Side-chain edits in a nanobody directed at a Fulvivirga YfiR family protein

This site on a YfiR family protein from Fulvivirga poses a mixed chemical problem: helices rich in aromatic and aliphatic side chains lie beside a loop carrying several lysines. The binder, a 118-residue nanobody, must accommodate both. All structures and binding outcomes here come from computation, not measurement.

Target, possibly one domain of the protein: MNRRCKYVLAFTILLLAQHHVRAQESSYNELQAIYIYNFAKYTSWPQQFDTFTIAIFDDAEMHKVISQKLADKTIKGKPIDVKLIYSVTEADGHQLIYLNNKHSRTLTEVLNNYRQQNILIVTENDLIKKGAMISFLVIGNKLRFKINPAALKDKELTASEGLLSLALN

Starting nanobody: QVQLVESGGGLVQPGGSLRLSCVASGFTISDYDMNWFRQAPGKEREFVAGVLRFGGETYYADSVKGRFTVSRDDAKNTVYLQMNSLKPEDTGVYYCKRDGNFDTGDLWGQGTQVTVSS

Co-folded model of the target and the binder:
């Protein structure tokens, strides 16, 4: 193989490797979006809602991914509204809040602000012992999740038995 | 072949009833939430009714509550939509949909026409 063929092949391999990395990141965020949609479907809120509103705290990329992935879906027959927020108080009246791994410390503020409200708190990091209701974790190359049913009950939320059976604990 | 096939549509007078069926092949519906959507001429496709896999909980668009009943028979791999007290506004193509789960995407049927007219 001459020098020109080696240079072209090496350049082609580099471009393919970059596309693989971007595809894996997009796939992970899209997978989280699918899980969040299913968490919402299989959790029961005590009050009816006209719109299922999802608060994404300070994560414009996840807000974009979730908005695109859920664009044509409904929860309990209701439209979904995905809001990008930068203050915990902006989640007032929302059914679900998502905290990514950069905002794990925001969990305490969410818990304090919404002590008496029916909001599902989903975290990218495993924060179950710190009061998150559903937390993601990666085991091997698979996305998994934990649920704290007592934390759900404290917010008057109930996960279906089917969803509970899929959670790690 | 993985597919959904709707049947039972037709022409009916206002106040009448129809029962739609959706038969799945190539997969088992027991693993999925199943939904009905409809599309009137010149309008966007809209949600009508859904039935969850876990526990069989049902939910409905406000426009059909009390008139429509969705059900599933996992042993027959079939979803039903009982439509009572039909109105001209219920006219459209009715689609069965398998909702994507954790690992799979959505699947749509080809639709069945329902026409409510005097």
């Amino acid at each position: 193989m001459n020098r020109r063929c080696k240079y072209v092949l090496a350049f082609t391999i580099l471009l393919l490797a970059q596309h693989h990395v971007r595809a894996q990141e997009s796939s992970y965020n899209e997978l989280q979006a699918i899980y969040i949609y299913n968490f919402a479907k299989y959790t029961s809120w005590p009050q009816q809602f006209d719109t299922f509103t999802i608060a994404i705290f300070d994560d414009a990329e996840m807000h974009k991914v979730i908005s695109q992935k859920l664009a044509d879906k409904t929860i309990k027959g209701k439209p979904i509204d995905v809001k990008l927020i930068y203050s915990v108080t902006e989640a007032d009246g929302h059914q679900l809040i998502y905290l990514n791994n950069k905002h794990s410390r925001t969990l305490t503020e969410v818990l304090n602000n919404y002590r008496q409200q029916n909001i599902l708190i989903v975290t990218e990091n495993d924060l179950i012992k710190k009061g998150a209701m559903i937390s993601f974790l990666v085991i091997g190359n698979k996305l998994r999740f934990k649920i704290n049913p007592a934390a759900l009950k404290d917010k008057e939320l109930t996960a279906s038995e089917g969803l509970l059976s899929l959670a790690l604990n | 072949q993985v597919q959904l096939v709707e049947s039972g549509g037709g022409l009916v007078q206002p106040g009448g009833s129809l029962r739609l069926s959706c038969v799945a092949s190539g997969f088992t519906i027991s693993d999925y939430d199943m939904n009905w959507f409809r599309q009137a001429p010149g309008k966007e496709r809209e949600f009508v009714a859904g039935v969850l896999r876990f526990g069989g909980e049902t939910y409905y668009a406000d426009s059909v509550k009390g008139r429509f009943t969705v059900s599933r028979d996992d042993a027959k791999n079939t979803v039903y939509l009982q439509m009572n007290s039909l109105k001209p506004e219920d006219t459209g193509v009715y689609y069965c949909k398998r909702d994507g789960n954790f690992d799979t995407g959505d699947l749509w049927g080809q639709g069945t026409q329902v026409t409510v007219s005097s």

Numbering runs sequentially along each chain rather than by an antibody scheme. Every edit is in the binder, and each step is compared with the parent sequence, the best design up to that point.

Step 1 is F102P, in CDR3. In silico, affinity declines sharply relative to the parent sequence. Phe102 rests against target Tyr35, Asn38, Phe145 and Leu166, whereas the variant cannot be placed reliably. Proline removes the aromatic ring and constrains the backbone, and either could be responsible.

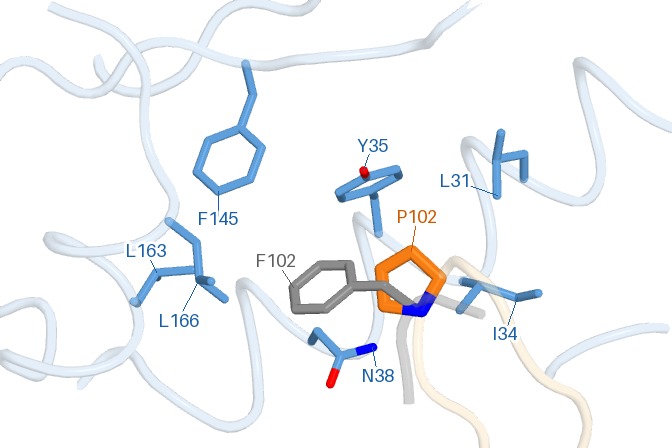
F102P near target Tyr35, Asn38, Phe145 and Leu166, with the old side chain gray, the new one orange and the target blue. Here and below, any dashes link polar atoms that lie close in one sampled model; only those that persist from model to model count as bonds in the text.

Step 2 combines Y59I in CDR2 with T104V in CDR3. With both in the sequence, predicted affinity is much lower. Tyr59 lies against target Lys76, while Thr104 has no consistent partner. The variant yields no dependable complex, and this step cannot separate the two edits.

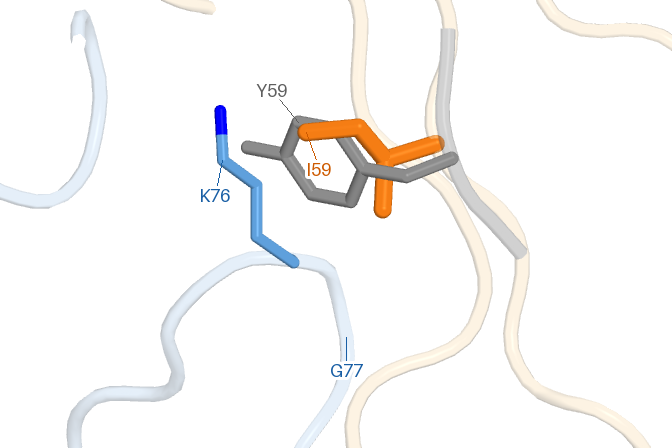
Y59I beside target Lys76 and Gly77.

For step 3, D33F in CDR1, the computed call is far worse. Asp33 forms a salt bridge with target Lys41 and both hydrogen-bonds to and packs against Tyr42. Phenylalanine can make neither polar interaction, which may explain why the binding mode becomes uncertain.

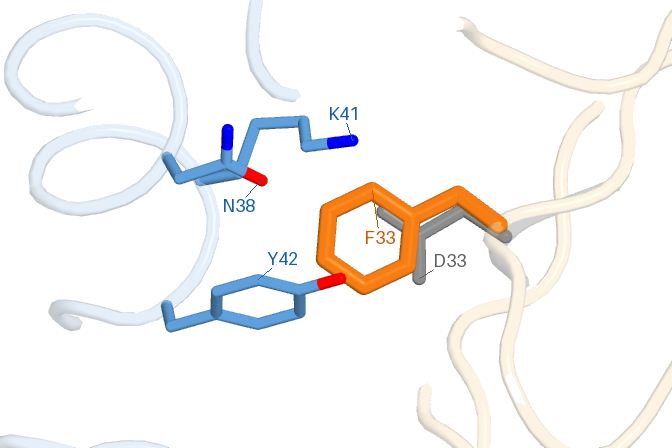
D33F overlaid on the earlier pose, with target Asn38, Lys41 and Tyr42.

Step 4 introduces G100L in CDR3, and modelled affinity improves. Gly100 only grazes target Asn38 and Lys41, but leucine reaches Ile34, Tyr37 and Lys73, probably covering surface that glycine leaves open. This variant becomes the parent sequence.

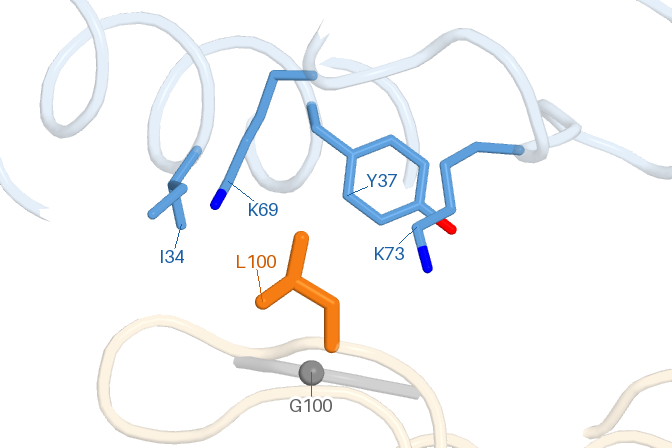
G100L among target Ile34, Tyr37, Lys69 and Lys73.

Step 5 makes Y59I alone, and affinity is expected to be much lower. Isoleucine still touches target Lys76 but lacks the hydrogen bond that Tyr59 makes to it in the current parent. The salt bridge from binder Asp99 to target Lys73 also disappears. Nonpolar contact alone seems insufficient here.

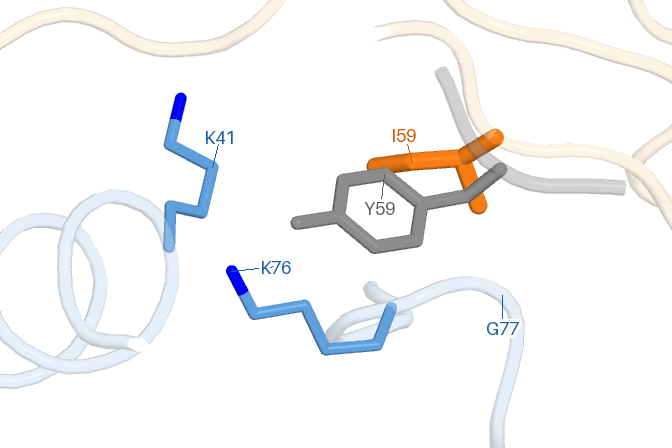
Y59I with target Lys41, Lys76 and Gly77.

For step 6, L100G with D103Y in CDR3, the prediction is far worse. Tyr103 gains a hydrogen bond to target Tyr35 where aspartate had no regular contact, but Gly100 gives up the packing on Ile34, Tyr37 and Lys73. Step 4 suggests that the reversion contributes; the effect of tyrosine alone is unknown.

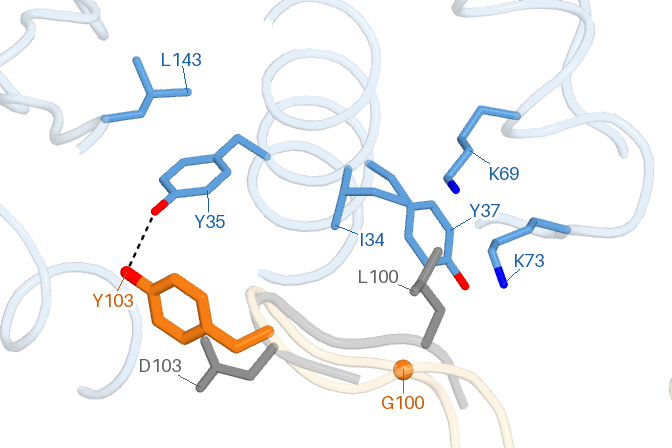
L100G and D103Y near target Ile34, Tyr35, Tyr37 and Lys73.

Step 7 pairs R53A in CDR2 with F102G, and computed affinity falls steeply. The edits remove the Arg53 hydrogen bond to target Tyr42 and the ring that meets Tyr35, Asn38 and Leu166. No trustworthy arrangement emerges, and either loss could matter.

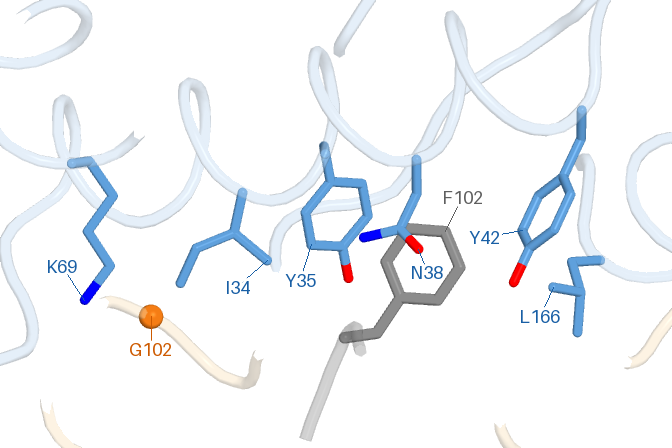
F102G superposed on the earlier pose, with target Tyr35, Asn38, Tyr42 and Leu166.

Step 8 places D99I in CDR3, and predicted affinity is far lower. Asp99 hydrogen-bonds to and rests on target Tyr37 while forming salt bridges with Lys41 and Lys73. Isoleucine offers these lysines no countercharge, a likely reason that the variant finds no convincing placement.

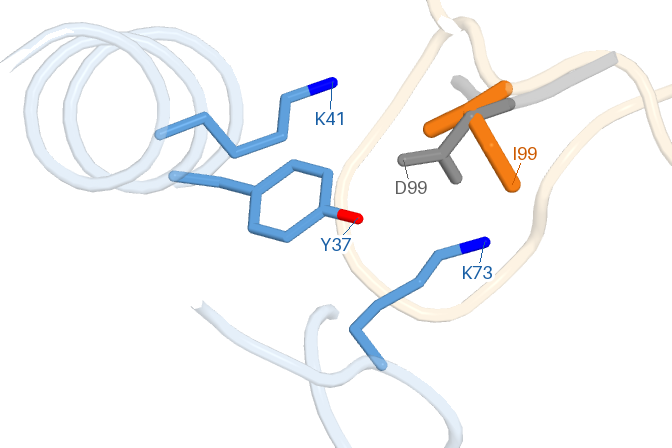
D99I overlaid on the earlier pose, with target Tyr37, Lys41 and Lys73.

For step 9, D99R with L100S, the modelled verdict is much worse. Arginine would bring positive charge toward target Lys41 and Lys73, and serine is probably too short to reproduce the packing of leucine. The complex is too uncertain to confirm either explanation.

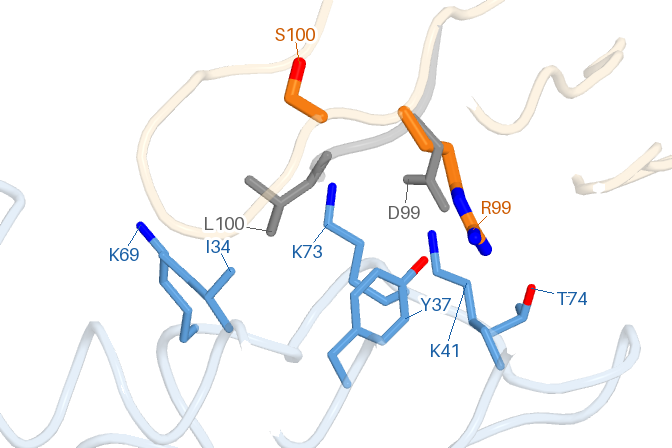
D99R and L100S laid onto the earlier pose, with target Ile34, Tyr37, Lys41 and Lys73.

Step 10 is D106I, in CDR3, and affinity declines in silico. The salt bridge to target Lys73 gives way to simple packing, and binder Asp99 loses its bridge to the same lysine. Binder Phe102 gains contact with target Phe39 and Tyr42, but this apparently does not offset the lost charge pairing.

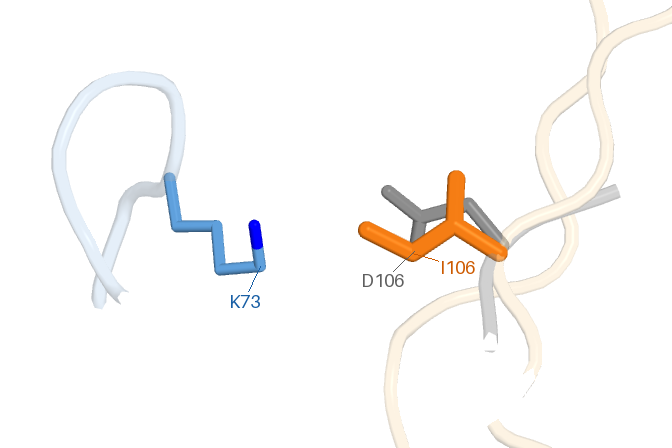
D106I beside target Lys73.

Step 11 joins N101F and F102I in CDR3, and expected affinity is much lower. Asn101 only brushes target Ile34 and Asn38, whereas Phe101 settles against Asn38, Tyr42 and Leu166. Ile102, however, keeps no lasting contact, and binder Leu100 leaves target Tyr37. A ring one position earlier does not appear to replace Phe102.

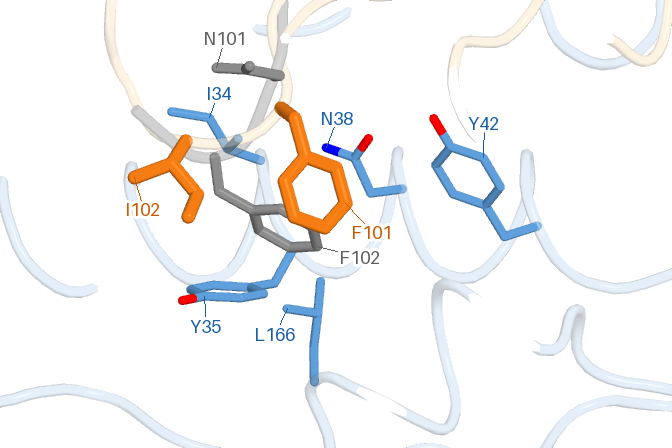
N101F and F102I near target Tyr35, Asn38, Tyr42 and Leu166.

For step 12, R53L, the computed call is worse. Arg53 hydrogen-bonds to target Tyr42, which leucine hardly reaches. The cost plausibly reflects losing a long polar side chain without gaining useful packing.

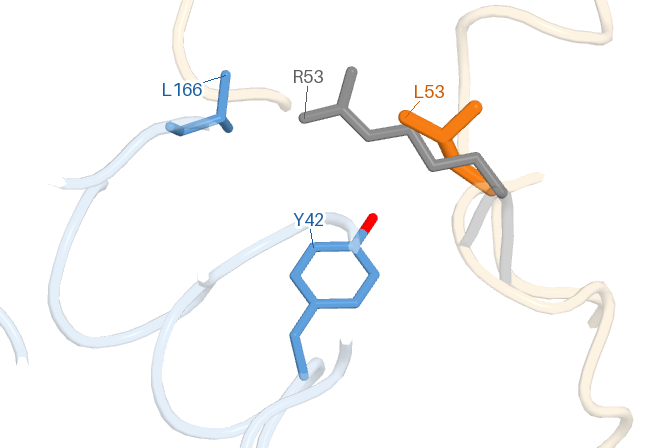
R53L with target Tyr42 and Leu166.

Step 13 introduces F102H, and modelled affinity drops markedly. The contacts with target Tyr35, Asn38 and Leu166 give way to an unreliable placement. Histidine is aromatic but smaller and more polar, so this largely hydrophobic patch seems to require more than a flat ring.

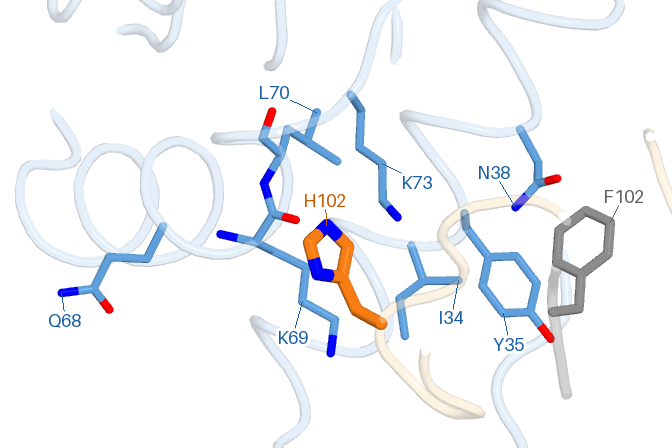
F102H superposed on the earlier pose, with target Ile34, Tyr35 and Asn38.

Step 14 makes T58I in CDR2, and predicted affinity is higher. Neither threonine nor isoleucine holds a contact with the target, although binder Phe102 adds packing against target Phe39. The contacts offer no direct explanation, so the effect may be indirect. The edit joins Leu100 in the parent sequence.

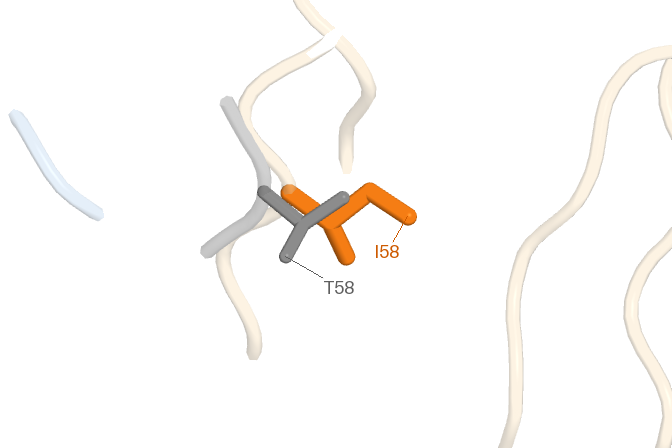
T58I, with no target residue near enough to be drawn.

For step 15, F54L in CDR2, the prediction is worse. Leucine retains target Tyr42 and Gly162 but loses Leu166, suggesting that the larger ring spans this surface better. Binder Phe102 picks up target Leu163, but binder Leu52 loses its contact with target Lys41, and binder Tyr59 its hydrogen bond to target Lys76.

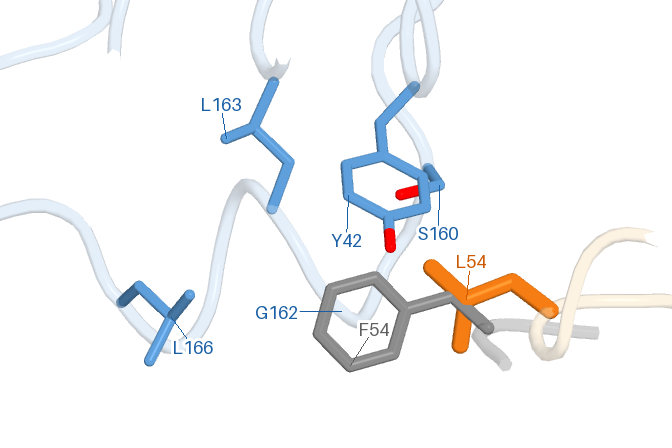
F54L near target Tyr42, Gly162, Leu163 and Leu166.

Step 16 is F102L, and computed affinity declines sharply. In this parent, Phe102 contacts target Tyr35, Asn38, Phe39, Tyr42, Phe145 and Leu166, of which leucine keeps only Tyr35. Binder Leu52 and the Leu100 backbone also lose their contacts with target Lys41. Hydrophobicity without the size and shape of the phenyl ring appears inadequate.

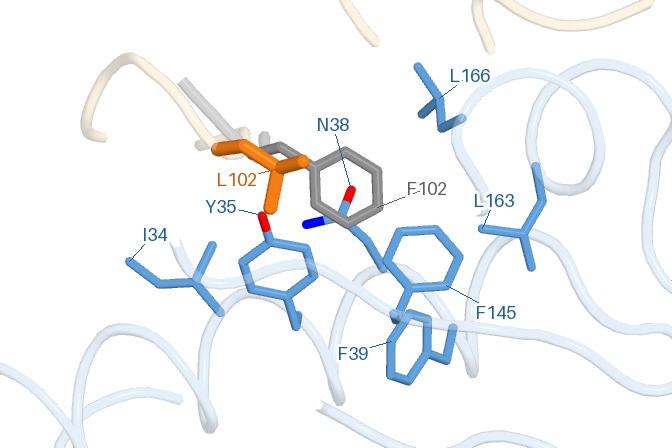
F102L among target Tyr35, Asn38, Phe39, Phe145 and Leu166.

Step 17 combines L100Q with T104V, and affinity is expected to be higher. Like leucine, Gln100 packs against target Ile34, Tyr37 and Lys73 and hydrogen-bonds to Lys41 through its backbone. Position 104 still has no stable partner. Binder Phe102 gains target Leu163, while binder Leu52 loses target Lys41. These contacts do not clearly explain the gain, and neither edit can be credited alone. Both are kept.

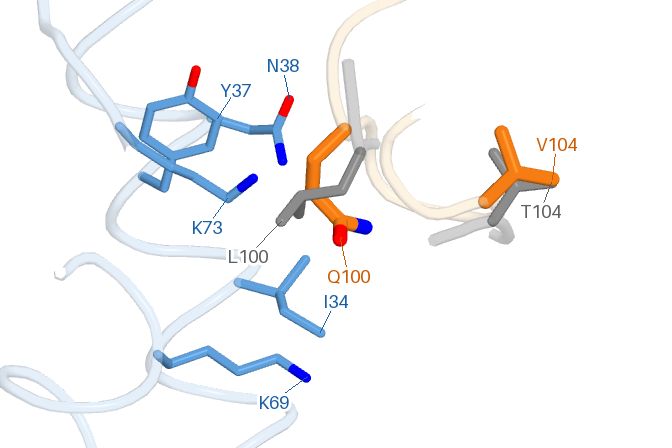
L100Q and T104V, with target Ile34, Tyr37, Asn38 and Lys73.

The best design overall carries T58I, G100Q and T104V relative to the start. Its predicted binding is far better than that of the starting nanobody, and its interface is modelled with confidence.

Final nanobody: QVQLVESGGGLVQPGGSLRLSCVASGFTISDYDMNWFRQAPGKEREFVAGVLRFGGEIYYADSVKGRFTVSRDDAKNTVYLQMNSLKPEDTGVYYCKRDQNFDVGDLWGQGTQVTVSS

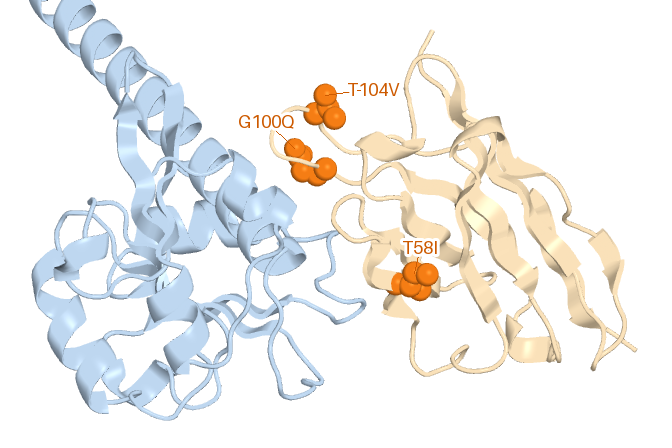
The final complex, with the target pale blue, the binder pale orange and side chains that differ from the start as orange spheres.

The predictions favor a binder that sets aromatic rings on the target's hydrophobic surface and acids against its lysines. Phe102 suits the patch formed by target Tyr35, Phe39, Tyr42, Phe145, Leu163 and Leu166, and every variant replacing it fares far worse. Phe54 is preferred to leucine beside target Gly162 and Leu166. Binder Asp33 and Asp99 pair with target Lys41, and binder Asp106 with target Lys73. Binder Asp62 also pairs with target Lys78, although no step tests it.

Position 100 favors a side chain long enough to reach target Ile34, Tyr37 and Lys73, as leucine and glutamine both do. Hydrogen-bonding side chains are preferred at positions 53 and 59, although the Arg53 bond is not among the final contacts. Ile58 and Val104 are retained without an evident interface role. The models argue against replacing the tested interface aspartates with hydrophobic residues, shrinking the aromatic anchors, or trading a hydrogen bond for aliphatic contact alone.